Scientist: The starting design is a 69-residue minibinder against ribosome maturation factor RimM, from an unclassified Ignavibacteriota bacterium.

Target: MSEYILVGVIVKTKGYKGEMIVIDIPKAIESVSSDIDVKIGYSEQFARKFRLTQFKRYQKNGNLKLKEIDSDADANALREHGLFVLKTDVNRRKNTYIDHELAGCKVYNIQNNELLGEIVDIMELPANDVWVMRTETAEIPLPVIDDVIKSVDIEKKEIRIELMDGLMDLEM

Starting binder: MSRLERLFERFRRFYKAFLAFFGRTLARIRASNNDDNDKDKKLLIKYYAFFDSEYDLFSERVKRERRRR

Here is the predicted structure of the unmutated complex.
């Protein structure tokens, strides 16, 4: 499994001093550690190494600055390249995950460890996400908040939730 | 129908089902008088606040998208 994750794609320069705009930043990424080594390229394997000195997230977009990239000409050469960051240098937003990590996760009742169902979809809402759990009888929307999602183990594909009494009988 | 509108309609179905569930569950909790009511009520309110807030935000986003056309 790769040690890097794709944080976004560089699309244009900002100003004349080497700042750049990055788009398509996953919701799961809250922030990136300051002053770190990163990789920039079309793929992680062939990417060039740079020093990230500034990263500011702004909804789905962000501004970034790299050491020794100090002109719009230098920055323009990096357009259409992906920004790859070590997993350990990424601060992930609580209770957010990439879709393929969640699909197929088994969902258990934290109170008694009963298997409730399986995650089959993620709905991205304006402020938060809903994880859709399929049960034997229905699809149940799970708010992705701390009161509901108690633990997530992506390696074991196990999620534990606080189940509200009667929720399994939701008429859909 | 746009992708945003399709997602909203799917969410709206969950929202309507949840509102019906919320009404039934609140009535049951009010009829019951035991220590579990406080915990169940708090969790129910968290679910309600979540769905209500997201519905308001999503509805407004859809309205803005329609006005831009």
């Amino acid at each position: 499994m790769s040690e890097y994750i794709l944080v976004g794609v560089i699309v244009k320069t900002k100003g004349y001093k080497g700042e750049m705009i990055v788009i398509d930043i996953p919701k799961a990424i809250e922030s990136v550690s300051s002053d770190i080594d990163v990789k920039i390229g079309y793929s992680e394997q062939f990417a060039r190494k740079f020093r990230l000195t500034q990263f500011k997230r702004y909804q789905k977009n962000g501004n970034l600055k790299l050491k020794e990239i100090d002109s719009d000409a230098d920055a323009n050469a990096l357009r259409e390249h992906g920004l790859f960051v070590l997993k350990t240098d990424v601060n992930r937003r609580k209770n957010t995950y990439i879709d393929h990590e969640l699909a197929g996760c088994k969902v258990y009742n934290i109170q008694n460890n009963e298997l409730l169902g399986e995650i089959v979809d993620i709905m991205e809402l304006p402020a938060n996400d809903v994880w859709v759990m399929r049960t034997e009888t229905a699809e149940i929307p799970l708010p992705v908040i701390d009161d509901v999602i108690k633990s997530v183990d992506i390696e074991k594909k196990e999620i534990r939730i606080e189940l509200m009494d009667g929720l399994m009988d939701l008429e859909m | 129908m746009s992708r945003l509108e399709r997602l909203f309609e799917r969410f709206r179905r969950f929202y309507k089902a949840f509102l019906a569930f919320f009404g039934r569950t609140l009535a049951r909790i009010r009829a019951s008088n035991n220590d579990d009511n406080d915990k169940d009520k708090k969790l129910l309110i968290k679910y309600y606040a979540f769905f209500d807030s997201e519905y308001d935000l999503f509805s407004e986003r859809v309205k803005r998208e329609r006005r831009r056309r």

How does it sit?

Colleague: Two helices lie across target strands and loops, from D121 to M172; all lower residue numbers here are the binder's. On helix 1, F14 rests against the target's M123, V132 and P141, and F21 against M164, L167 and L170. On helix 2, Y47, F50 and F51 gather around P143, while E54 hydrogen-bonds to the loop at A127 and N128. R10, R28 and K39 form salt bridges. All structures and binding effects we discuss are predicted, not measured.

Scientist: True or false: L7I with R61M would cost the binder some binding.

Colleague: False; predicted binding is retained. On helix 1, isoleucine only grazes the target's M123, where leucine sat snugly. On helix 2, methionine lies against P126 as arginine did. The starting design remains the working design.

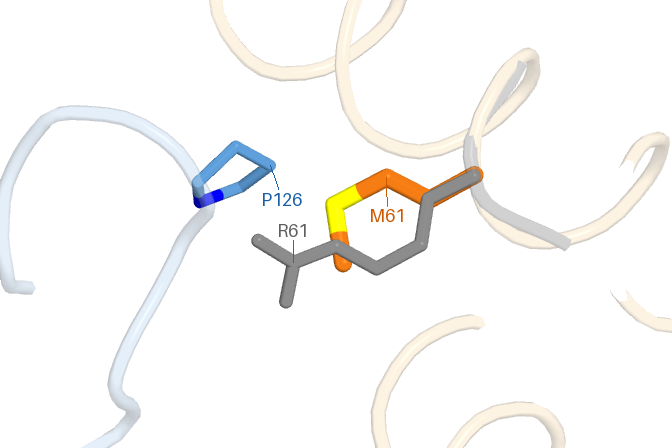
R61M beside target P126, with the old side chain gray, the new one orange and the target's residues blue. In every panel, a dashed line is a polar contact in that particular model; the text counts only contacts that most of the models share.

Scientist: Is binding enhanced by R10K with F51I?

Colleague: No, it is predicted to be greatly diminished. R10 bridged to the target's D121 and E139, and F51 covered P141 and P143. Lysine keeps the charge and isoleucine stays nonpolar, yet the variant has no reliable placement, so neither mutation can be singled out.

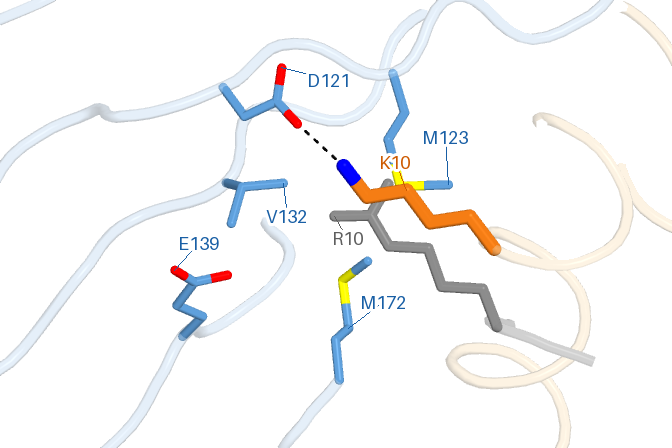
R10K with target D121, M123 and E139.

Scientist: If the binder carried F50A and E54G, would binding get stronger?

Colleague: No, it is expected to weaken sharply. F50 spanned the target's L125, N128, V130, P143 and I145; alanine reaches only P143. Glycine loses E54's hydrogen bonds to A127 and N128. The binder shifts, and R3 replaces R10 in the salt bridge to D121. Trimming both side chains probably leaves that loop poorly held.

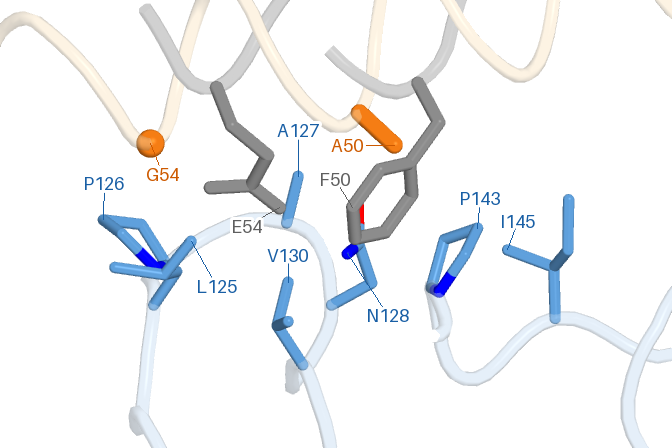
F50A and E54G with target L125, A127, N128 and P143.

Scientist: What is the expected outcome of R28K with L44V?

Colleague: Probably diminished binding. Valine on helix 2 still meets the target's M164, but lysine on helix 1 loses arginine's salt bridge to D165. Its shorter reach may be responsible, though the smaller valine could contribute.

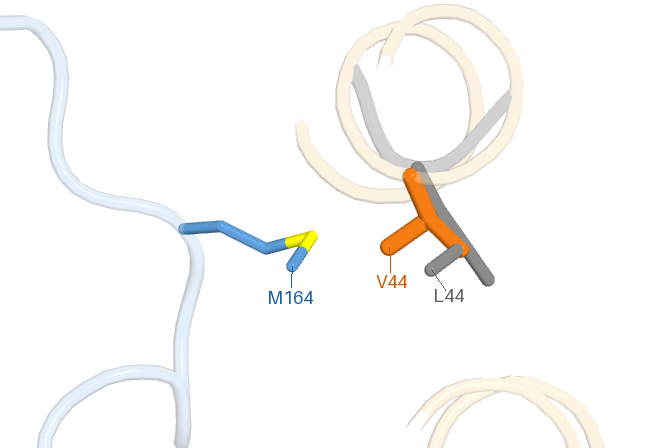
L44V against target M164.

Scientist: What verdict would you give R10L, Y47K and R61T?

Colleague: Very unfavourable; predicted binding falls steeply, and no dependable arrangement emerges. Leucine cannot form R10's salt bridges, and lysine puts a charge where Y47 nestled among the target's nonpolar P143, V148, M164 and L167. Either could be costly, and R61's contact with P126 is at stake too.

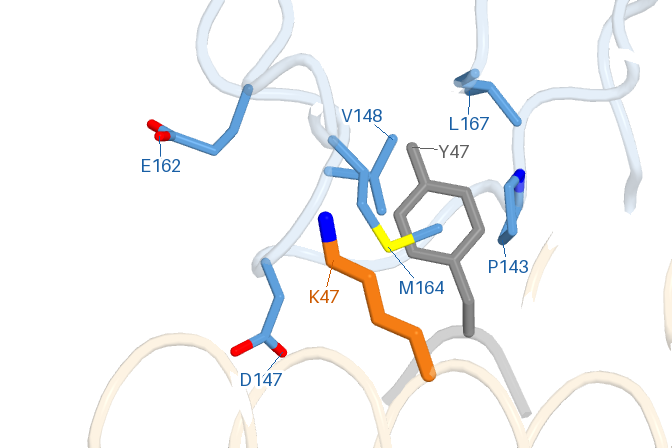
Y47K laid onto the earlier design's pose, near target P143, V148, M164 and L167.

Scientist: Predict the consequence of D56F with F58L.

Colleague: Probably stronger engagement, and this becomes the working design. Both sit on helix 2. Position 56 has no lasting hold on the target before or after, and L58 keeps P126 but gives up phenylalanine's contact with L125. The contacts don't explain the gain.

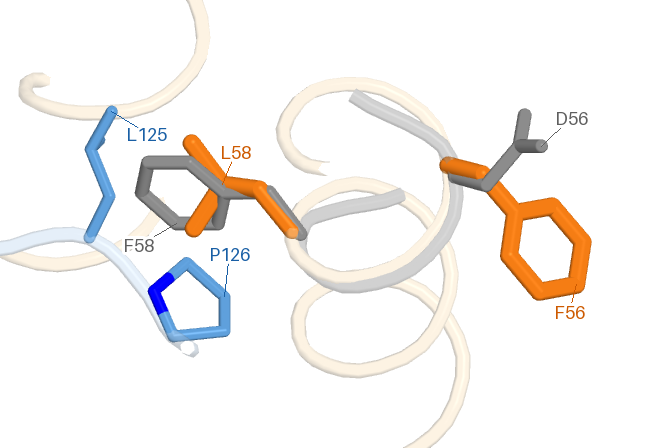
F58L and D56F, with target L125 and P126.

Scientist: True or false: F14L, F21Y and E54N together would cost binding.

Colleague: True, the prediction is weaker binding. L14 keeps the target's P141 and M172 but loses M123 and V132. Y21 trades M164 for a hydrogen bond to D165's backbone, and N54 preserves the backbone bonds to A127 and N128. The smaller side chain at 14 is a plausible cause.

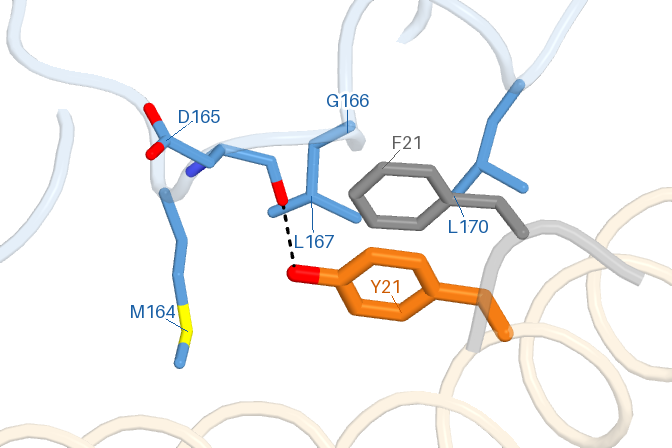
F21Y among target M164, D165, G166, L167 and L170.

Scientist: Is binding enhanced by R3P, F50S and E54N?

Colleague: Yes, enhanced in the prediction, so all three join the working design. Position 3, near the binder's N-terminus, stays clear of the target. S50 gives up most of phenylalanine's nonpolar contacts but keeps P143 and hydrogen-bonds to N128. N54 retains the backbone bonds, and the binder's L57 now meets A127. Unlike alanine and glycine, this pair can hydrogen-bond to the loop, which may matter, though no mutation earns the credit alone.

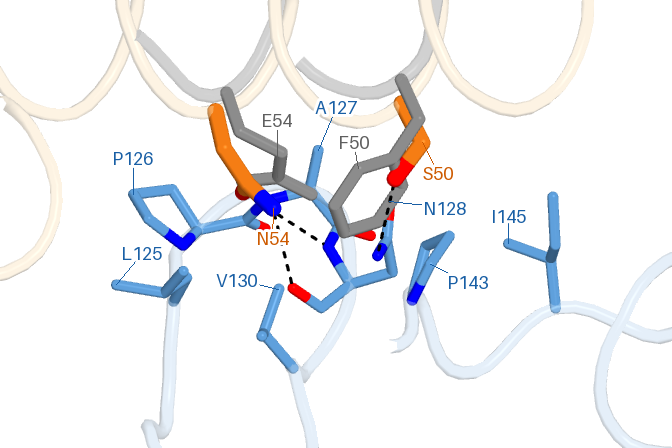
E54N and F50S with target L125, A127, N128 and P143.

Scientist: With F21Y and N33S, would binding get stronger?

Colleague: No, it is expected to stay about the same. Tyrosine's new bond to the target's D165 backbone may just offset the lost M164 contact. Position 33, in the binder's connecting loop, stays off the interface. The working design stands.

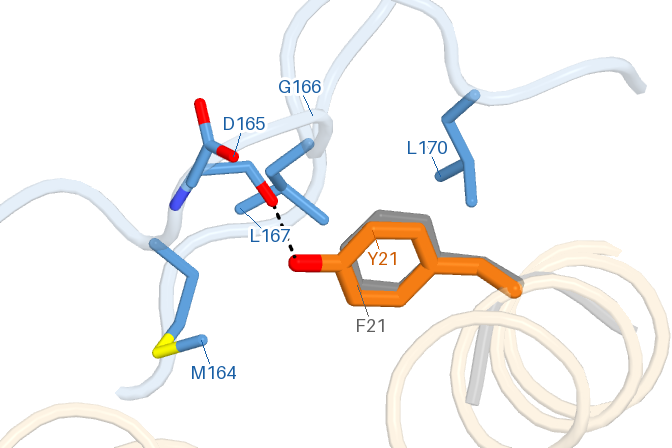
F21Y near target M164 and D165.

Scientist: What is the expected outcome of F21Y with R61E?

Colleague: Probably unchanged binding. Y21 makes the same trade, still lying against the target's G166, L167 and L170. Glutamate only brushes P126, suggesting that arginine's charge and contact there matter little.

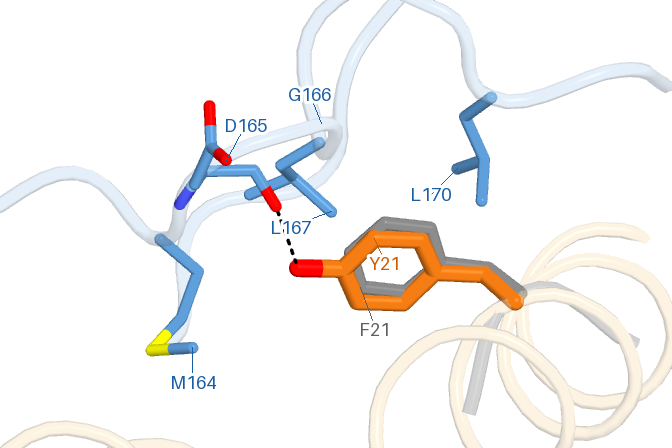
F21Y with target D165, G166, L167 and L170.

Scientist: And your verdict on S53T with R61E?

Colleague: Neutral; predicted binding is flat. On helix 2, threonine's extra methyl firms up serine's faint contact with the target's A127, while E61 again loosens from P126. Neither is carried forward.

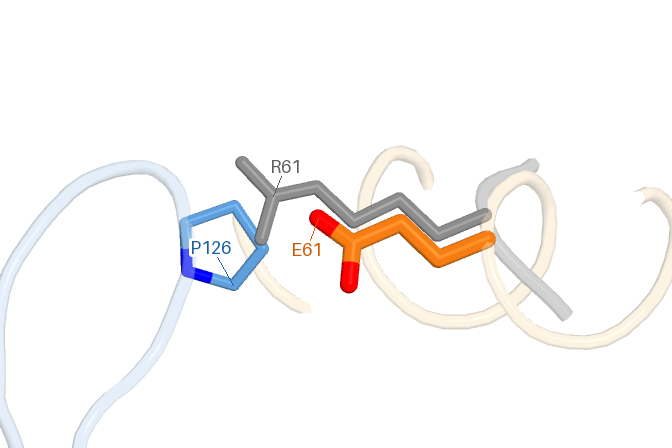
R61E beside target P126.

Scientist: Predict the consequence of F21Y, F22Y and S53T.

Colleague: Probably no change in engagement. Y21 again bonds to the target's D165 backbone, and T53 settles against A127. Position 22 on helix 1 stays out of contact with either ring. The added contacts bring no net benefit.

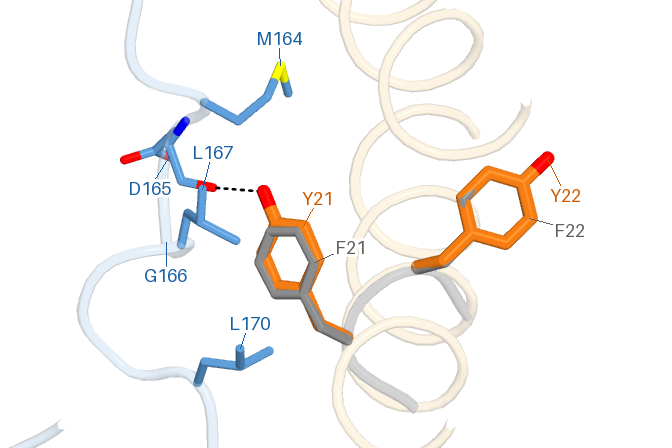
F21Y and F22Y, with target M164, D165 and L167.

Scientist: True or false: I29M with R64E would cost binding.

Colleague: False; modelled binding holds level. Late in helix 1, methionine just reaches the target's M164, which isoleucine did not, and the binder's F18 gains contact with L167. Position 64 on helix 2 stays off the target with either charge.

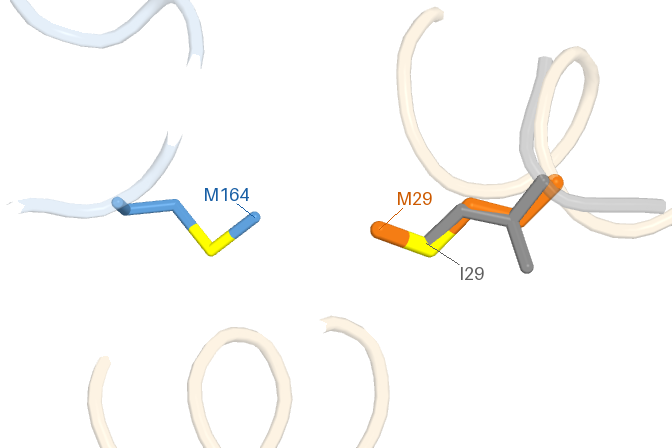
I29M near target M164, with the old binder laid onto the new pose.

Scientist: Is binding enhanced by R13Q, F14A and N54A?

Colleague: No, it is predicted to diminish. Q13 loses arginine's light touch on the target's M172. A14 lets go of M123, V132 and E139, and A54 loses the backbone bonds to A127 and N128. This echoes earlier setbacks that included shrinking 14 or stripping 54, though the effects can't be separated.

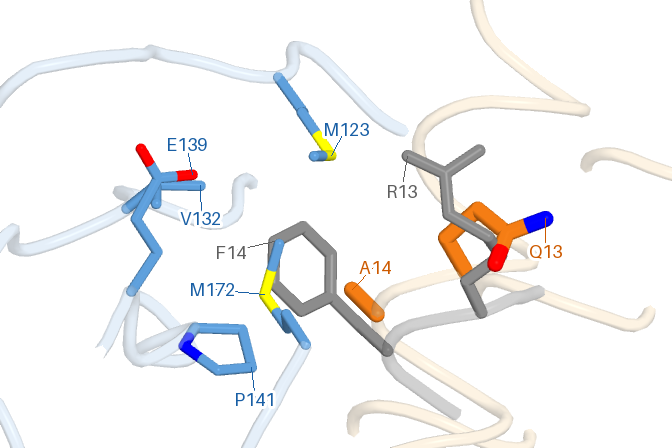
F14A and R13Q with target M123, V132, E139 and M172.

Scientist: With F51M and R61I, would binding get stronger?

Colleague: No, it is expected to stay about level. M51 keeps the target's P141 and P143 while losing V130, and I61 still meets P126. Flexible methionine seems an adequate substitute for the ring. R28's salt bridge to D165 also disappears, so that bridge may not be essential.

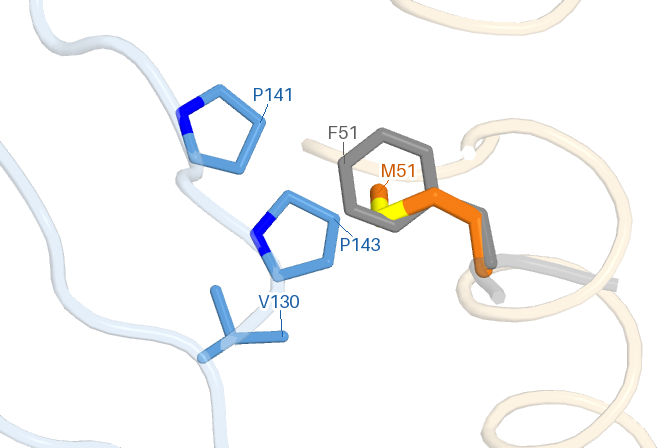
F51M with target V130, P141 and P143.

Scientist: What is the expected outcome of L43H with R61G?

Colleague: Probably diminished binding. On helix 2, histidine keeps the target's M164 but loses leucine's contacts with D147 and E162. Glycine leaves P126, and R28's bridge goes too. Since 61 tolerates varied side chains, I suspect the more polar ring at 43, although glycine could also loosen the helix.

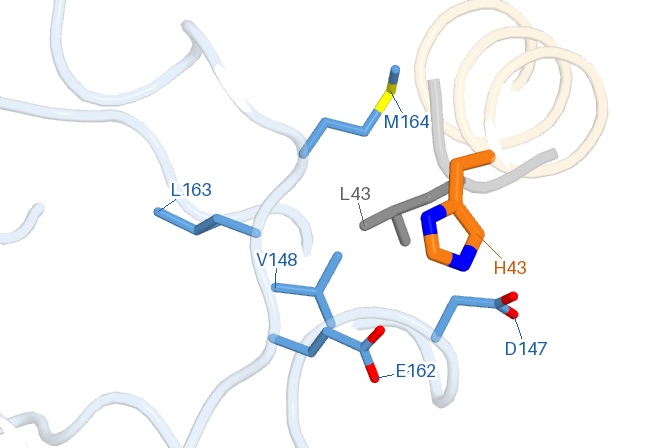
L43H with target D147, E162 and M164.

Scientist: What verdict would you give F18W with L44H?

Colleague: Unfavourable; predicted binding goes down. On helix 1, F18 skimmed the target's L167 and L170, whereas tryptophan presses against M164 and L167. H44 still meets M164, as leucine did. Crowding or added polarity around that methionine could hurt, but the contacts don't settle it.

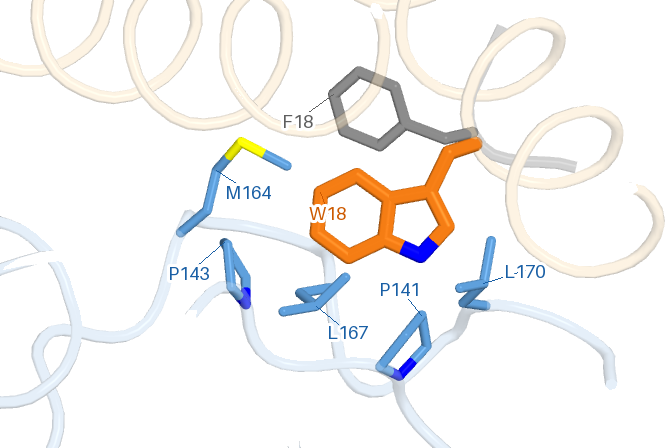
F18W near target M164, L167 and L170, with the old binder laid onto the new pose.

Scientist: Which design comes out best overall?

Colleague: The one carrying R3P, F50S, E54N, D56F and F58L. It is predicted to bind far better than the start, with a confidently modelled interface.

Final binder: MSPLERLFERFRRFYKAFLAFFGRTLARIRASNNDDNDKDKKLLIKYYASFDSNYFLLSERVKRERRRR

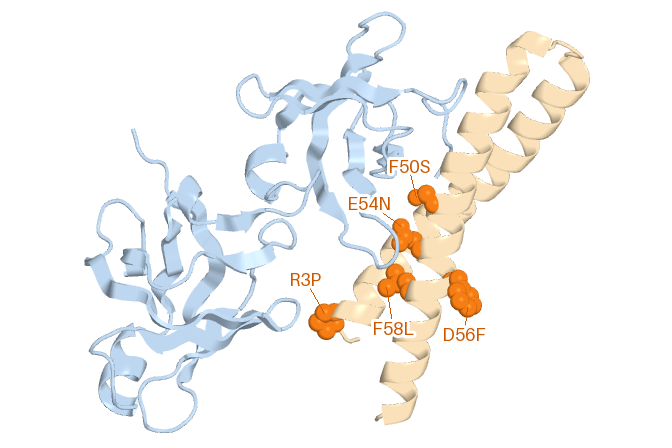
The final complex, with the target pale blue, the binder pale orange and side chains that differ from the start as orange spheres.

Scientist: So what does this target want from a binder?

Colleague: The predictions favor nonpolar cover for its strands and the loop around M164: phenylalanine at binder position 14, phenylalanine or tyrosine at 21, tyrosine at 47, phenylalanine or methionine at 51, and leucines at 43 and 44. At the target's A127 and N128, they favor hydrogen bonding, which S50 and N54 supply in the best design. That design also keeps R10, R28 and K39 paired with the acidic D121, D165 and E162. Position 61 accepts considerable variety.

They lean against shrinking 14, removing the hydrogen-bonding side chain at 54, replacing R10, putting a charge at 47, or placing histidine at 43 or 44. Each of those came with other mutations, so these cautions are inferences.